Biochemist: The target is a DUF3368 domain-containing protein from Nostoc, possibly just one domain of it.

Target sequence: MQIVLNSSPLIFLAKLSYLNQFIEYPDDFYIPQSVAEEISAKSDPASQTIQTLINTGKLQVRTSSLKTLLNSLNQRLGKGESEAIALGIELNADYILLDDSTARREAKRLGLSIKGTLAVIKKL

Starting antibody Fv, numbered sequentially along its heavy (H:) and light (L:) chains: VH: EVQLQQSGAELVKPGASVKLSCKASGYTFTKYNIHWVKQRPGQGLEWIGLIIPIVDSGYYNEKFKTRATLTVDKSSSTAYMQLSSLTSEDSAVYYCARKAPASRGGTAFVWGTGTTVTVSS VL: QIVLTQSPALMAASPGEKVTITCSVSSSASTSRLHWYQQKSETSPKPWIYGASNLVSGVPIRFSGSGSGTSYSLTISSLEAEDAATYYCQQYDLLTITFGGGTKLEIK

Modelled complex:
């Protein structure tokens, strides 16, 4: 499967020590460039775990080319959420991990499949 | 089952345009992007571009950008490719394709039936 | 721009022989985005191997795929007459698709 993660689920999974277990599932994992930049500005243990997964290629950093959609979404959503939705459309991602209720509604309106952090933890 | 049924063979003159159709069934049309691919006789596969139905936006290989137009009709679940200023180099089979479901092919593609275009003087 | 180079472009082999077809990628690629297709004369390409090594349902177990980074292969452990076809490797990332030039496999 191809899965896109926003900041919130990525950080929560890392802080709860589920991120490595989740990432070792036989799937592809993508994060927006803006999420990667947010992580690089931090030095806590969760951020270090995420940075290691980026450096080894287990988390793939991408930038969306859907500029018109991004501009529209950025009026209502954070940059990371907008990019996660746009990447989900570009990849035909199987799931987008989003926790924010507004971002989840926008993703559903665009026909994307979404999961939150709690849904992922329940399956682990 | 996912099906991409393409329009019938076309015989056209140099300098003309052609509009090919790709009717999708077995899934929600706006959830998957449609790619278009060219295959000349005895040659490999060449990506033309894609159409993103949910936002009605086309993206093109630079080689085709000035001559190809990708569109959709959401009400009929049909994708279209128009190719203008045809030459003998455009004589080929043209395919539409979409991403396969994860359970049947991961990120591989499901291909349409193909449309043969013959450009003849 | 990524280039996929297949080798050989054309080969012939006898039934029962082991066949290996290669796909070189111009820059390191994720195995999950490298796919193989089988195409027989006058038909559309069919998904055959996905994510470098996973067989599509219904593909005979004599087929296998392997590789990582810039080098990938499709192997047939014991060639059968029905395996005569052209095999393409493909990479898909975001908006773009790239194909190899194909390998035509003929039966002697």
């Amino acid at each position: 499967m191809q899965i896109v993660l926003n900041s919130s689920p990525l950080i929560f999974l890392a802080k709860l020590s589920y991120l490595n277990q989740f990432i070792e599932y036989p799937d592809d994992f993508y994060i927006p460039q803006s999420v990667a930049e947010e992580i690089s500005a931090k030095s806590d243990p969760a951020s270090q775990t995420i940075q290691t997964l980026i450096n080894t290629g287990k988390l793939q950093v991408r930038t969306s080319s859907l500029k018109t959609l991004l501009n529209s979404l950025n009026q209502r959503l954070g940059k990371g959420e907008s990019e996660a939705i746009a990447l989900g459309i570009e990849l035909n991602a199987d799931y987008i991990l989003l926790d924010d209720s507004t971002a989840r509604r926008e993703a559903k309106r665009l026909g994307l499949s979404i999961k939150g952090t709690l849904a992922v933890i329940k399956k682990l | 089952e996912v099906q991409l049924q393409q329009s019938g063979a076309e015989l056209v003159k140099p300098g003309a345009s052609v509009k090919l159709s790709c009717k999708a069934s077995g899934y929600t049309f706006t959830k998957y992007n449609i790619h278009w691919v060219k295959q000349r006789p005895g040659q490999g596969l060449e990506w033309i571009g894609l159409i993103i139905p949910i936002v009605d936006s086309g993206y093109y290989n630079e080689k085709f950008k000035t001559r190809a137009t990708l569109t959709v009709d959401k009400s009929s679940s049909t994708a279209y490719m128009q190719l203008s200023s045809l030459t003998s180099e455009d004589s080929a089979v043209y395919y539409c394709a979409r991403k396969a479901p994860a359970s049947r092919g991961g990120t591989a593609f499901v291909w349409g039936t193909g449309t043969t275009v013959t450009v003849s003087s | 721009q990524i280039v996929l180079t297949q080798s050989p472009a054309l080969m012939a082999a006898s039934p029962g022989e082991k066949v290996t077809i290669t796909c070189s990628v111009s820059s390191s690629a994720s195995t999950s985005r490298l796919h193989w297709y089988q195409q027989k004369s006058e038909t559309s390409p069919k998904p055959w191997i996905y994510g470098a090594s996973n067989l599509v349902s219904g593909v005979p177990i004599r087929f296998s795929g392997s590789g990582s980074g810039t080098s990938y292969s499709l192997t047939i452990s014991s060639l059968e007459a029905e395996d005569a076809a052209t095999y393409y490797c493909q990479q898909y990332d975001l908006l773009t698709i790239t194909f190899g030039g194909g390998t035509k496999l003929e039966i002697k």

Structural biologist: The structures and binding outcomes here are all predictions, with no affinity measurements behind them.

Biochemist: The first trial is H:A102Y + L:Y92T. What do those positions touch?

Structural biologist: H:A102 in CDR-H3 rests against target D94, and L:Y92 in CDR-L3 grazes target E90 and L91. The pair is predicted to impair binding severely, and no reliable complex emerges. Tyrosine may be too bulky at H:102, but either mutation could be responsible.

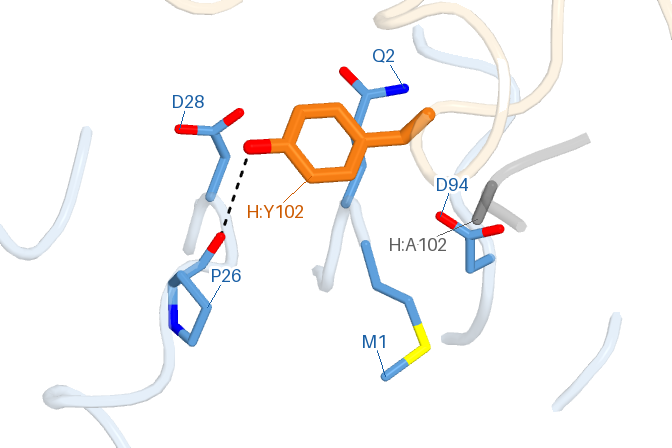
H:A102Y near target M1, Q2, P26, D28 and D94, with the old side chain gray, the new one orange and target residues blue. These views use one predicted model apiece and draw its polar contacts as dashes; a bond that most other predictions lack is treated as absent in the text.

Biochemist: What about H:K99G + L:S32E?

Structural biologist: H:K99 in CDR-H3 hydrogen-bonds to target Q2 and the backbone of L91 and N92, while L:S32 in CDR-L1 hydrogen-bonds to target D28. Predicted binding is greatly impaired, again without a dependable pose. Glycine removes the lysine's amine, and glutamate could repel D28; this trial cannot separate the two.

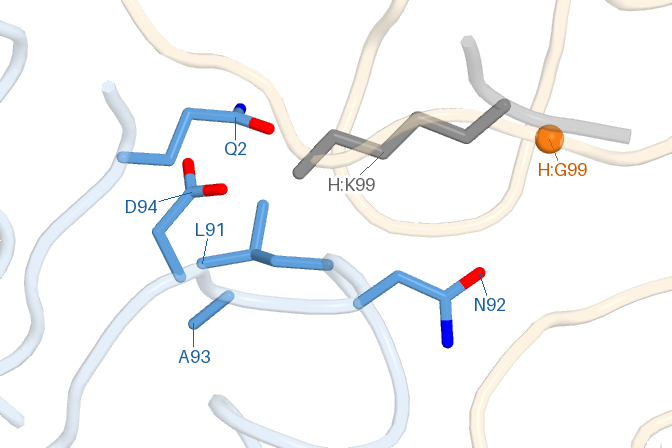
H:K99G laid onto the earlier pose, with target Q2, L91, N92, A93 and D94.

Biochemist: How does H:S103L fare?

Structural biologist: This CDR-H3 serine has no lasting contact with the target. The mutation is predicted to improve binding and enters the parent sequence, the best design so far, on which each trial builds. Leucine makes no lasting contact either, though H:N33 gains a hydrogen bond to the backbone of target E90. An indirect effect on loop shape is possible.

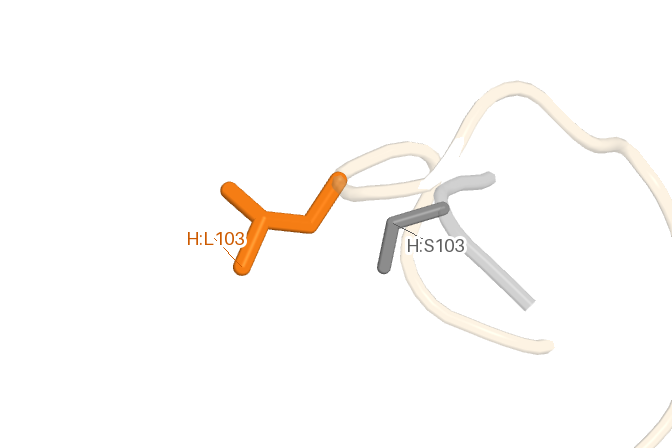
H:S103L, with no target residue near enough to draw.

Biochemist: Next comes H:N33Q + L:S32H.

Structural biologist: H:N33 in CDR-H1 hydrogen-bonds to the backbone of target I89 and E90, and both bonds to and packs against N92. In this parent sequence, L:S32 only brushes target Q60. Together the mutations are predicted to impair binding, so neither stays.

The pose shifts. Histidine lies against target P26, D27 and D28, hydrogen-bonding to P26 and D28, but glutamine drops the I89 bond. H:I54 also leaves I89, and L:D93 loses its salt bridge to target R62. The new contacts apparently fail to make up for those displaced.

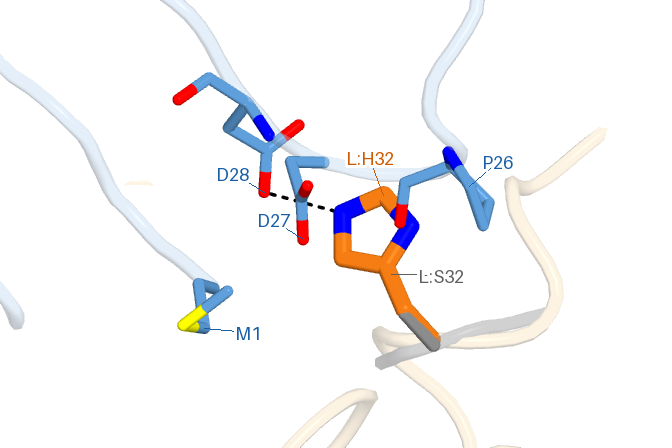
L:S32H with target M1, P26, D27 and D28, the old binder laid onto the new pose.

Biochemist: And L:R33G + L:L94S?

Structural biologist: L:R33 in CDR-L1 leans on target D28, and L:L94 in CDR-L3 on target R62 and L91. The pair is predicted to leave binding about the same and is not adopted. Both smaller residues make only glancing contact, while L:S30 gains a hydrogen bond to D28. The lost packing may matter little, or opposing effects may cancel.

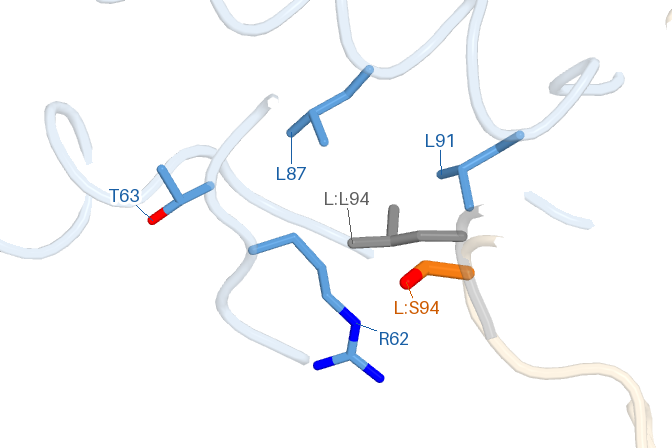
L:L94S with target R62, T63, L87 and L91.

Biochemist: What happens with H:I54V + L:S30R?

Structural biologist: H:I54 in CDR-H2 sits against the target's helical residues I89 and L110, and L:S30 in CDR-L1 hardly reaches target D28. The prediction is that they improve binding, and both join the parent sequence.

Valine keeps the same hydrophobic partners, while arginine packs against D28 and forms a salt bridge with it. H:Y59 gains a hydrogen bond to target E90 and L:R33 one to target Y30, although the salt bridge from L:D93 to R62 goes. Pairing a positive charge with D28 is a plausible explanation, but neither mutation is tested alone.

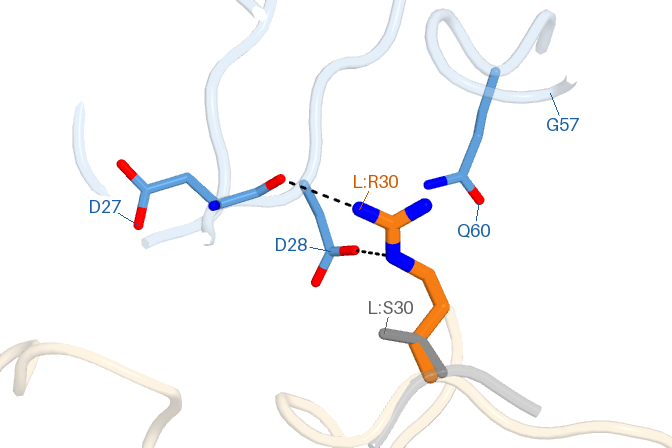
L:S30R with target D27, D28, G57 and Q60, the old binder laid onto the new pose.

Biochemist: What does H:G106K do?

Structural biologist: This CDR-H3 glycine makes no consistent target contact. Lysine here is predicted to impair binding and is left out. It finds no partner either, so contacts don't explain the result. Glycine allows backbone angles that other residues resist, which the loop may need.

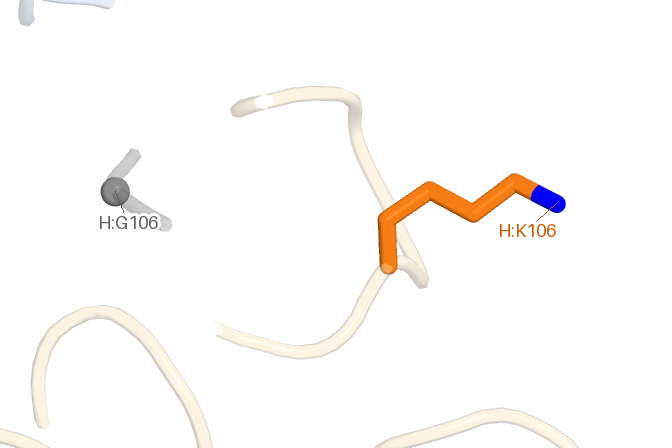
H:G106K, the old binder laid onto the new pose, with no target residue within drawing range.

Biochemist: How about H:A102E?

Structural biologist: The alanine now nestles against target M1 and D94. Glutamate is expected to impair binding, so alanine stays. The new side chain holds neither contact, H:K31 leaves target G111, and H:Y59 loses its bond to E90. Repulsion from D94 is likely, and the earlier tyrosine variant also fits a preference for something small.

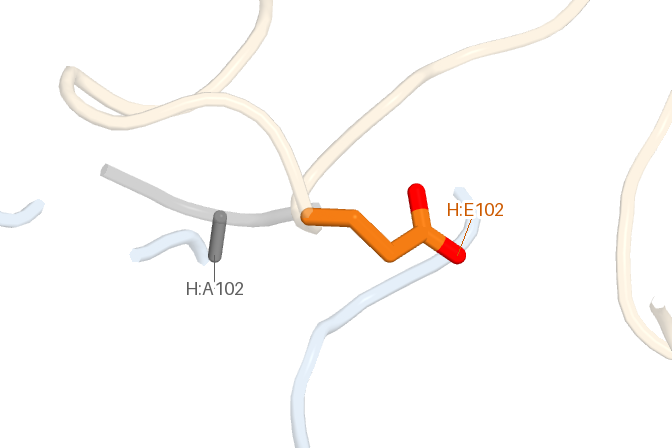
H:A102E, the old binder laid onto the new pose, with no target residue close enough to show.

Biochemist: Then L:S32P?

Structural biologist: The serine hydrogen-bonds to target D28 in the current parent sequence. Predicted binding is essentially unchanged, and the mutation is not kept. Proline makes no stable contact, but L:R33 now packs against D28 and CDR-H2 trades some contacts. The serine's bond seems dispensable, perhaps because the neighboring arginines already engage D28.

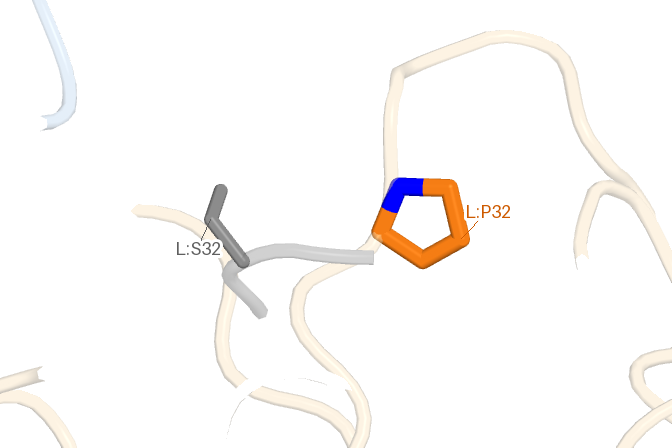
L:S32P, the old binder laid onto the new pose, with no target residue near enough to draw.

Biochemist: What is the prediction for H:K99H?

Structural biologist: Here the lysine hydrogen-bonds to target Q2 and the N92 backbone, and forms a salt bridge with D94. Histidine is predicted to impair binding drastically and is rejected. No trustworthy pose results. Being shorter and mostly neutral, it probably cannot replace an amine that reaches several polar partners.

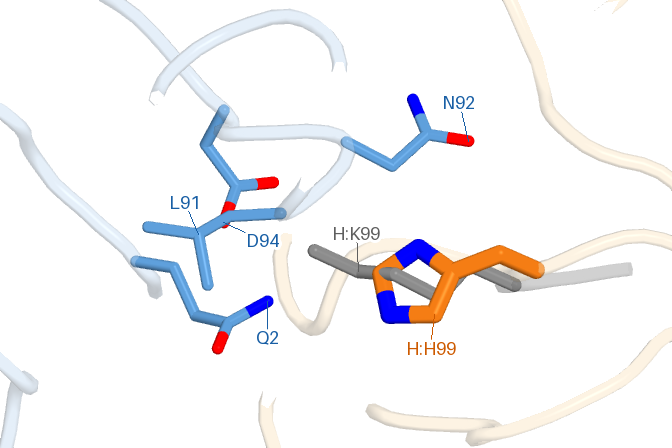
H:K99H with target Q2, L91, N92 and D94.

Biochemist: And H:L103Y?

Structural biologist: The leucine just skims target M1. Tyrosine is predicted to impair binding, so leucine remains. The ring finds no steady partner, and contacts elsewhere reshuffle: H:I52, for instance, moves from target E90 to L66. Leucine beats both serine and tyrosine here, for reasons the contacts leave unclear.

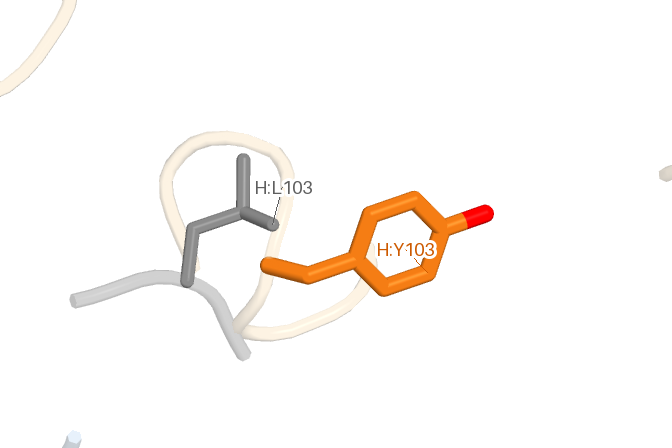
H:L103Y, with no target residue within drawing range.

Biochemist: What of H:K99S?

Structural biologist: It replaces the same lysine that links target Q2, N92 and D94. Binding is predicted to be heavily impaired, and the lysine stays. Again no credible complex forms. Serine can hydrogen-bond but lacks length and charge, so with the glycine and histidine variants it suggests that polarity or free space alone is not enough.

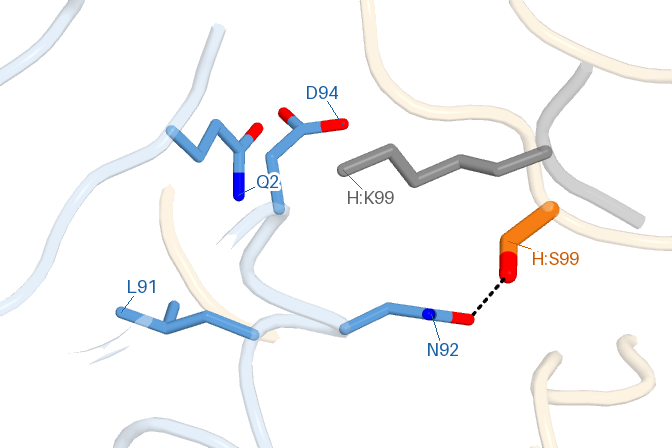
H:K99S with target Q2, L91, N92 and D94.

Biochemist: Now L:L94S by itself.

Structural biologist: The leucine currently lies against target Y30, R62 and L91. Serine is predicted to improve binding and is carried into the parent sequence. It keeps the L91 contact and hydrogen-bonds to Y30, while H:N33 gives up its bond to the I89 backbone.

A small hydroxyl group may suit this partly polar spot, provided it can reach Y30. In the earlier neutral trial that bond is absent, the parent sequence differs, and L:R33 is mutated too.

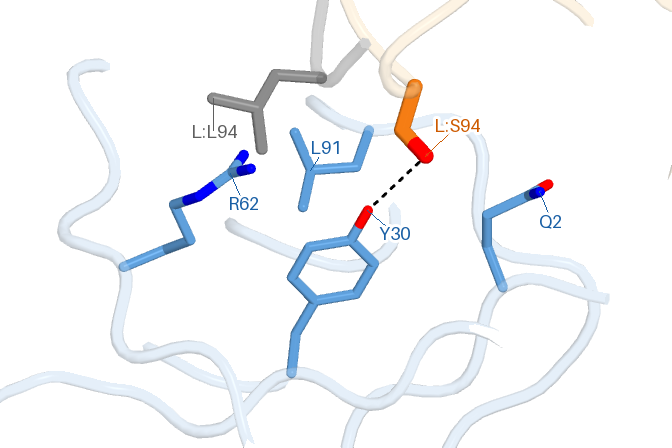
L:L94S with target Q2, Y30, R62 and L91.

Biochemist: How does H:V55I compare?

Structural biologist: This CDR-H2 valine touches target L66 and L69. Isoleucine is predicted to impair binding sharply and is discarded. It keeps only L69. H:I52 and H:N33 lose contacts with target E90, and H:Y59 its bond to target S65, despite some gains elsewhere. The fit is probably so snug that one extra carbon displaces the neighbors.

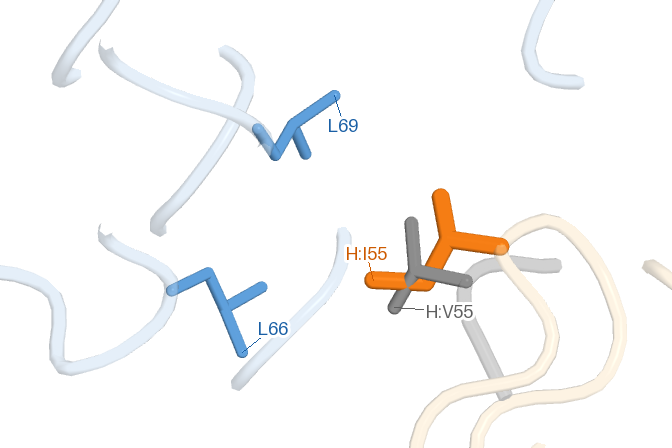
H:V55I with target L66 and L69.

Biochemist: What about L:L95G?

Structural biologist: This CDR-L3 leucine packs against target E90. The mutation is predicted to impair binding greatly, so it is not retained. Glycine scarcely touches E90 and L91, H:N33 and H:I52 lose their E90 contacts, and H:V55 leaves target L66. L:D93 regains its salt bridge to R62, evidently to little effect. Leucine's bulk probably helps seat both chains around E90, and glycine may also loosen the loop.

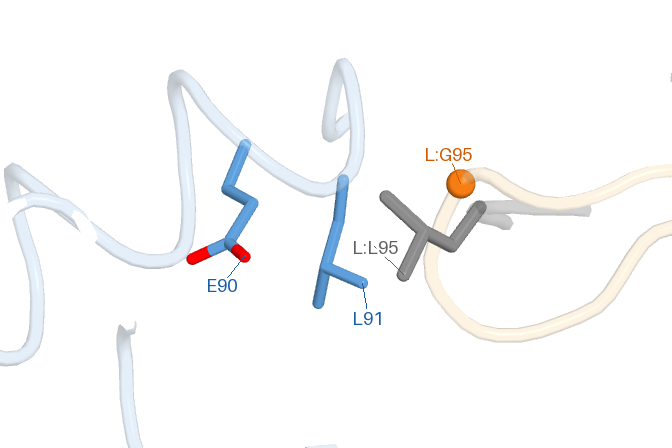
L:L95G with target E90 and L91.

Biochemist: And H:G106K on the present parent sequence?

Structural biologist: The glycine now lightly touches target M1. Lysine is predicted to impair binding, this time by a wide margin, and glycine stays. The lysine again has no steady partner, while L:S94 loses both its bond to target Y30 and its packing on L91. A change in CDR-H3 shape may be spreading to the light chain's contacts.

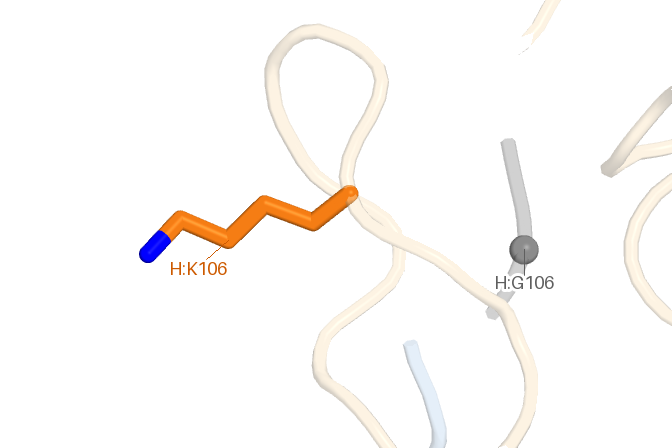
H:G106K, the old binder laid onto the new pose, with no target residue close enough to show.

Biochemist: Which design comes out best overall?

Structural biologist: The one carrying H:I54V + H:S103L + L:S30R + L:L94S. It is predicted to improve binding greatly over the start, and its interface is modelled with confidence.

Final sequence: VH: EVQLQQSGAELVKPGASVKLSCKASGYTFTKYNIHWVKQRPGQGLEWIGLIIPVVDSGYYNEKFKTRATLTVDKSSSTAYMQLSSLTSEDSAVYYCARKAPALRGGTAFVWGTGTTVTVSS VL: QIVLTQSPALMAASPGEKVTITCSVSSSARTSRLHWYQQKSETSPKPWIYGASNLVSGVPIRFSGSGSGTSYSLTISSLEAEDAATYYCQQYDSLTITFGGGTKLEIK

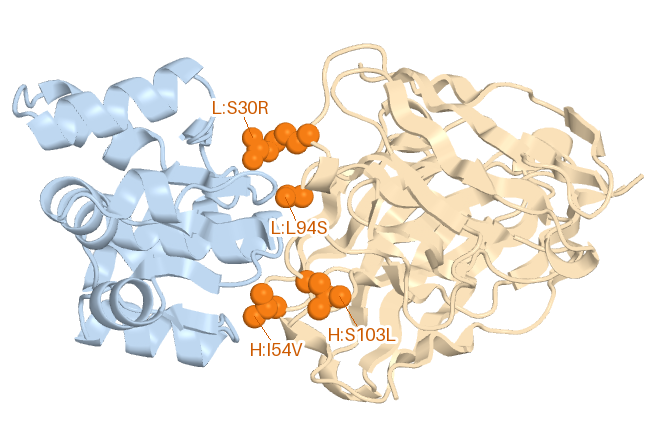
The whole final complex, with the target pale blue, the binder pale orange and side chains that differ from the start as orange spheres.

Biochemist: So what does this target want from a binder?

Structural biologist: The predictions favor a long, positive side chain, H:K99, reaching target Q2, N92 and D94, with a small H:A102 against M1 and D94. Nearby, H:N33 hydrogen-bonds to target E90 and N92. The target's hydrophobic L66, L69, I89 and L110 take closely fitting aliphatic residues at H:52, H:54 and H:55, while H:Y59 and the bulky L:L95 meet E90.

On the light-chain side, the favored design pairs target D28 with arginines at L:30 and L:33, and offers Y30 the small hydroxyl of L:S94. L:32 tolerates proline, and the salt bridge to target R62 appears optional. CDR-H3 does best with leucine at H:103 and glycine at H:106, though neither makes much contact.

The predictions argue against replacing H:K99, putting an acid beside target D94, enlarging H:V55, stripping the side chain from L:L95, or placing tyrosine at H:103 or lysine at H:106.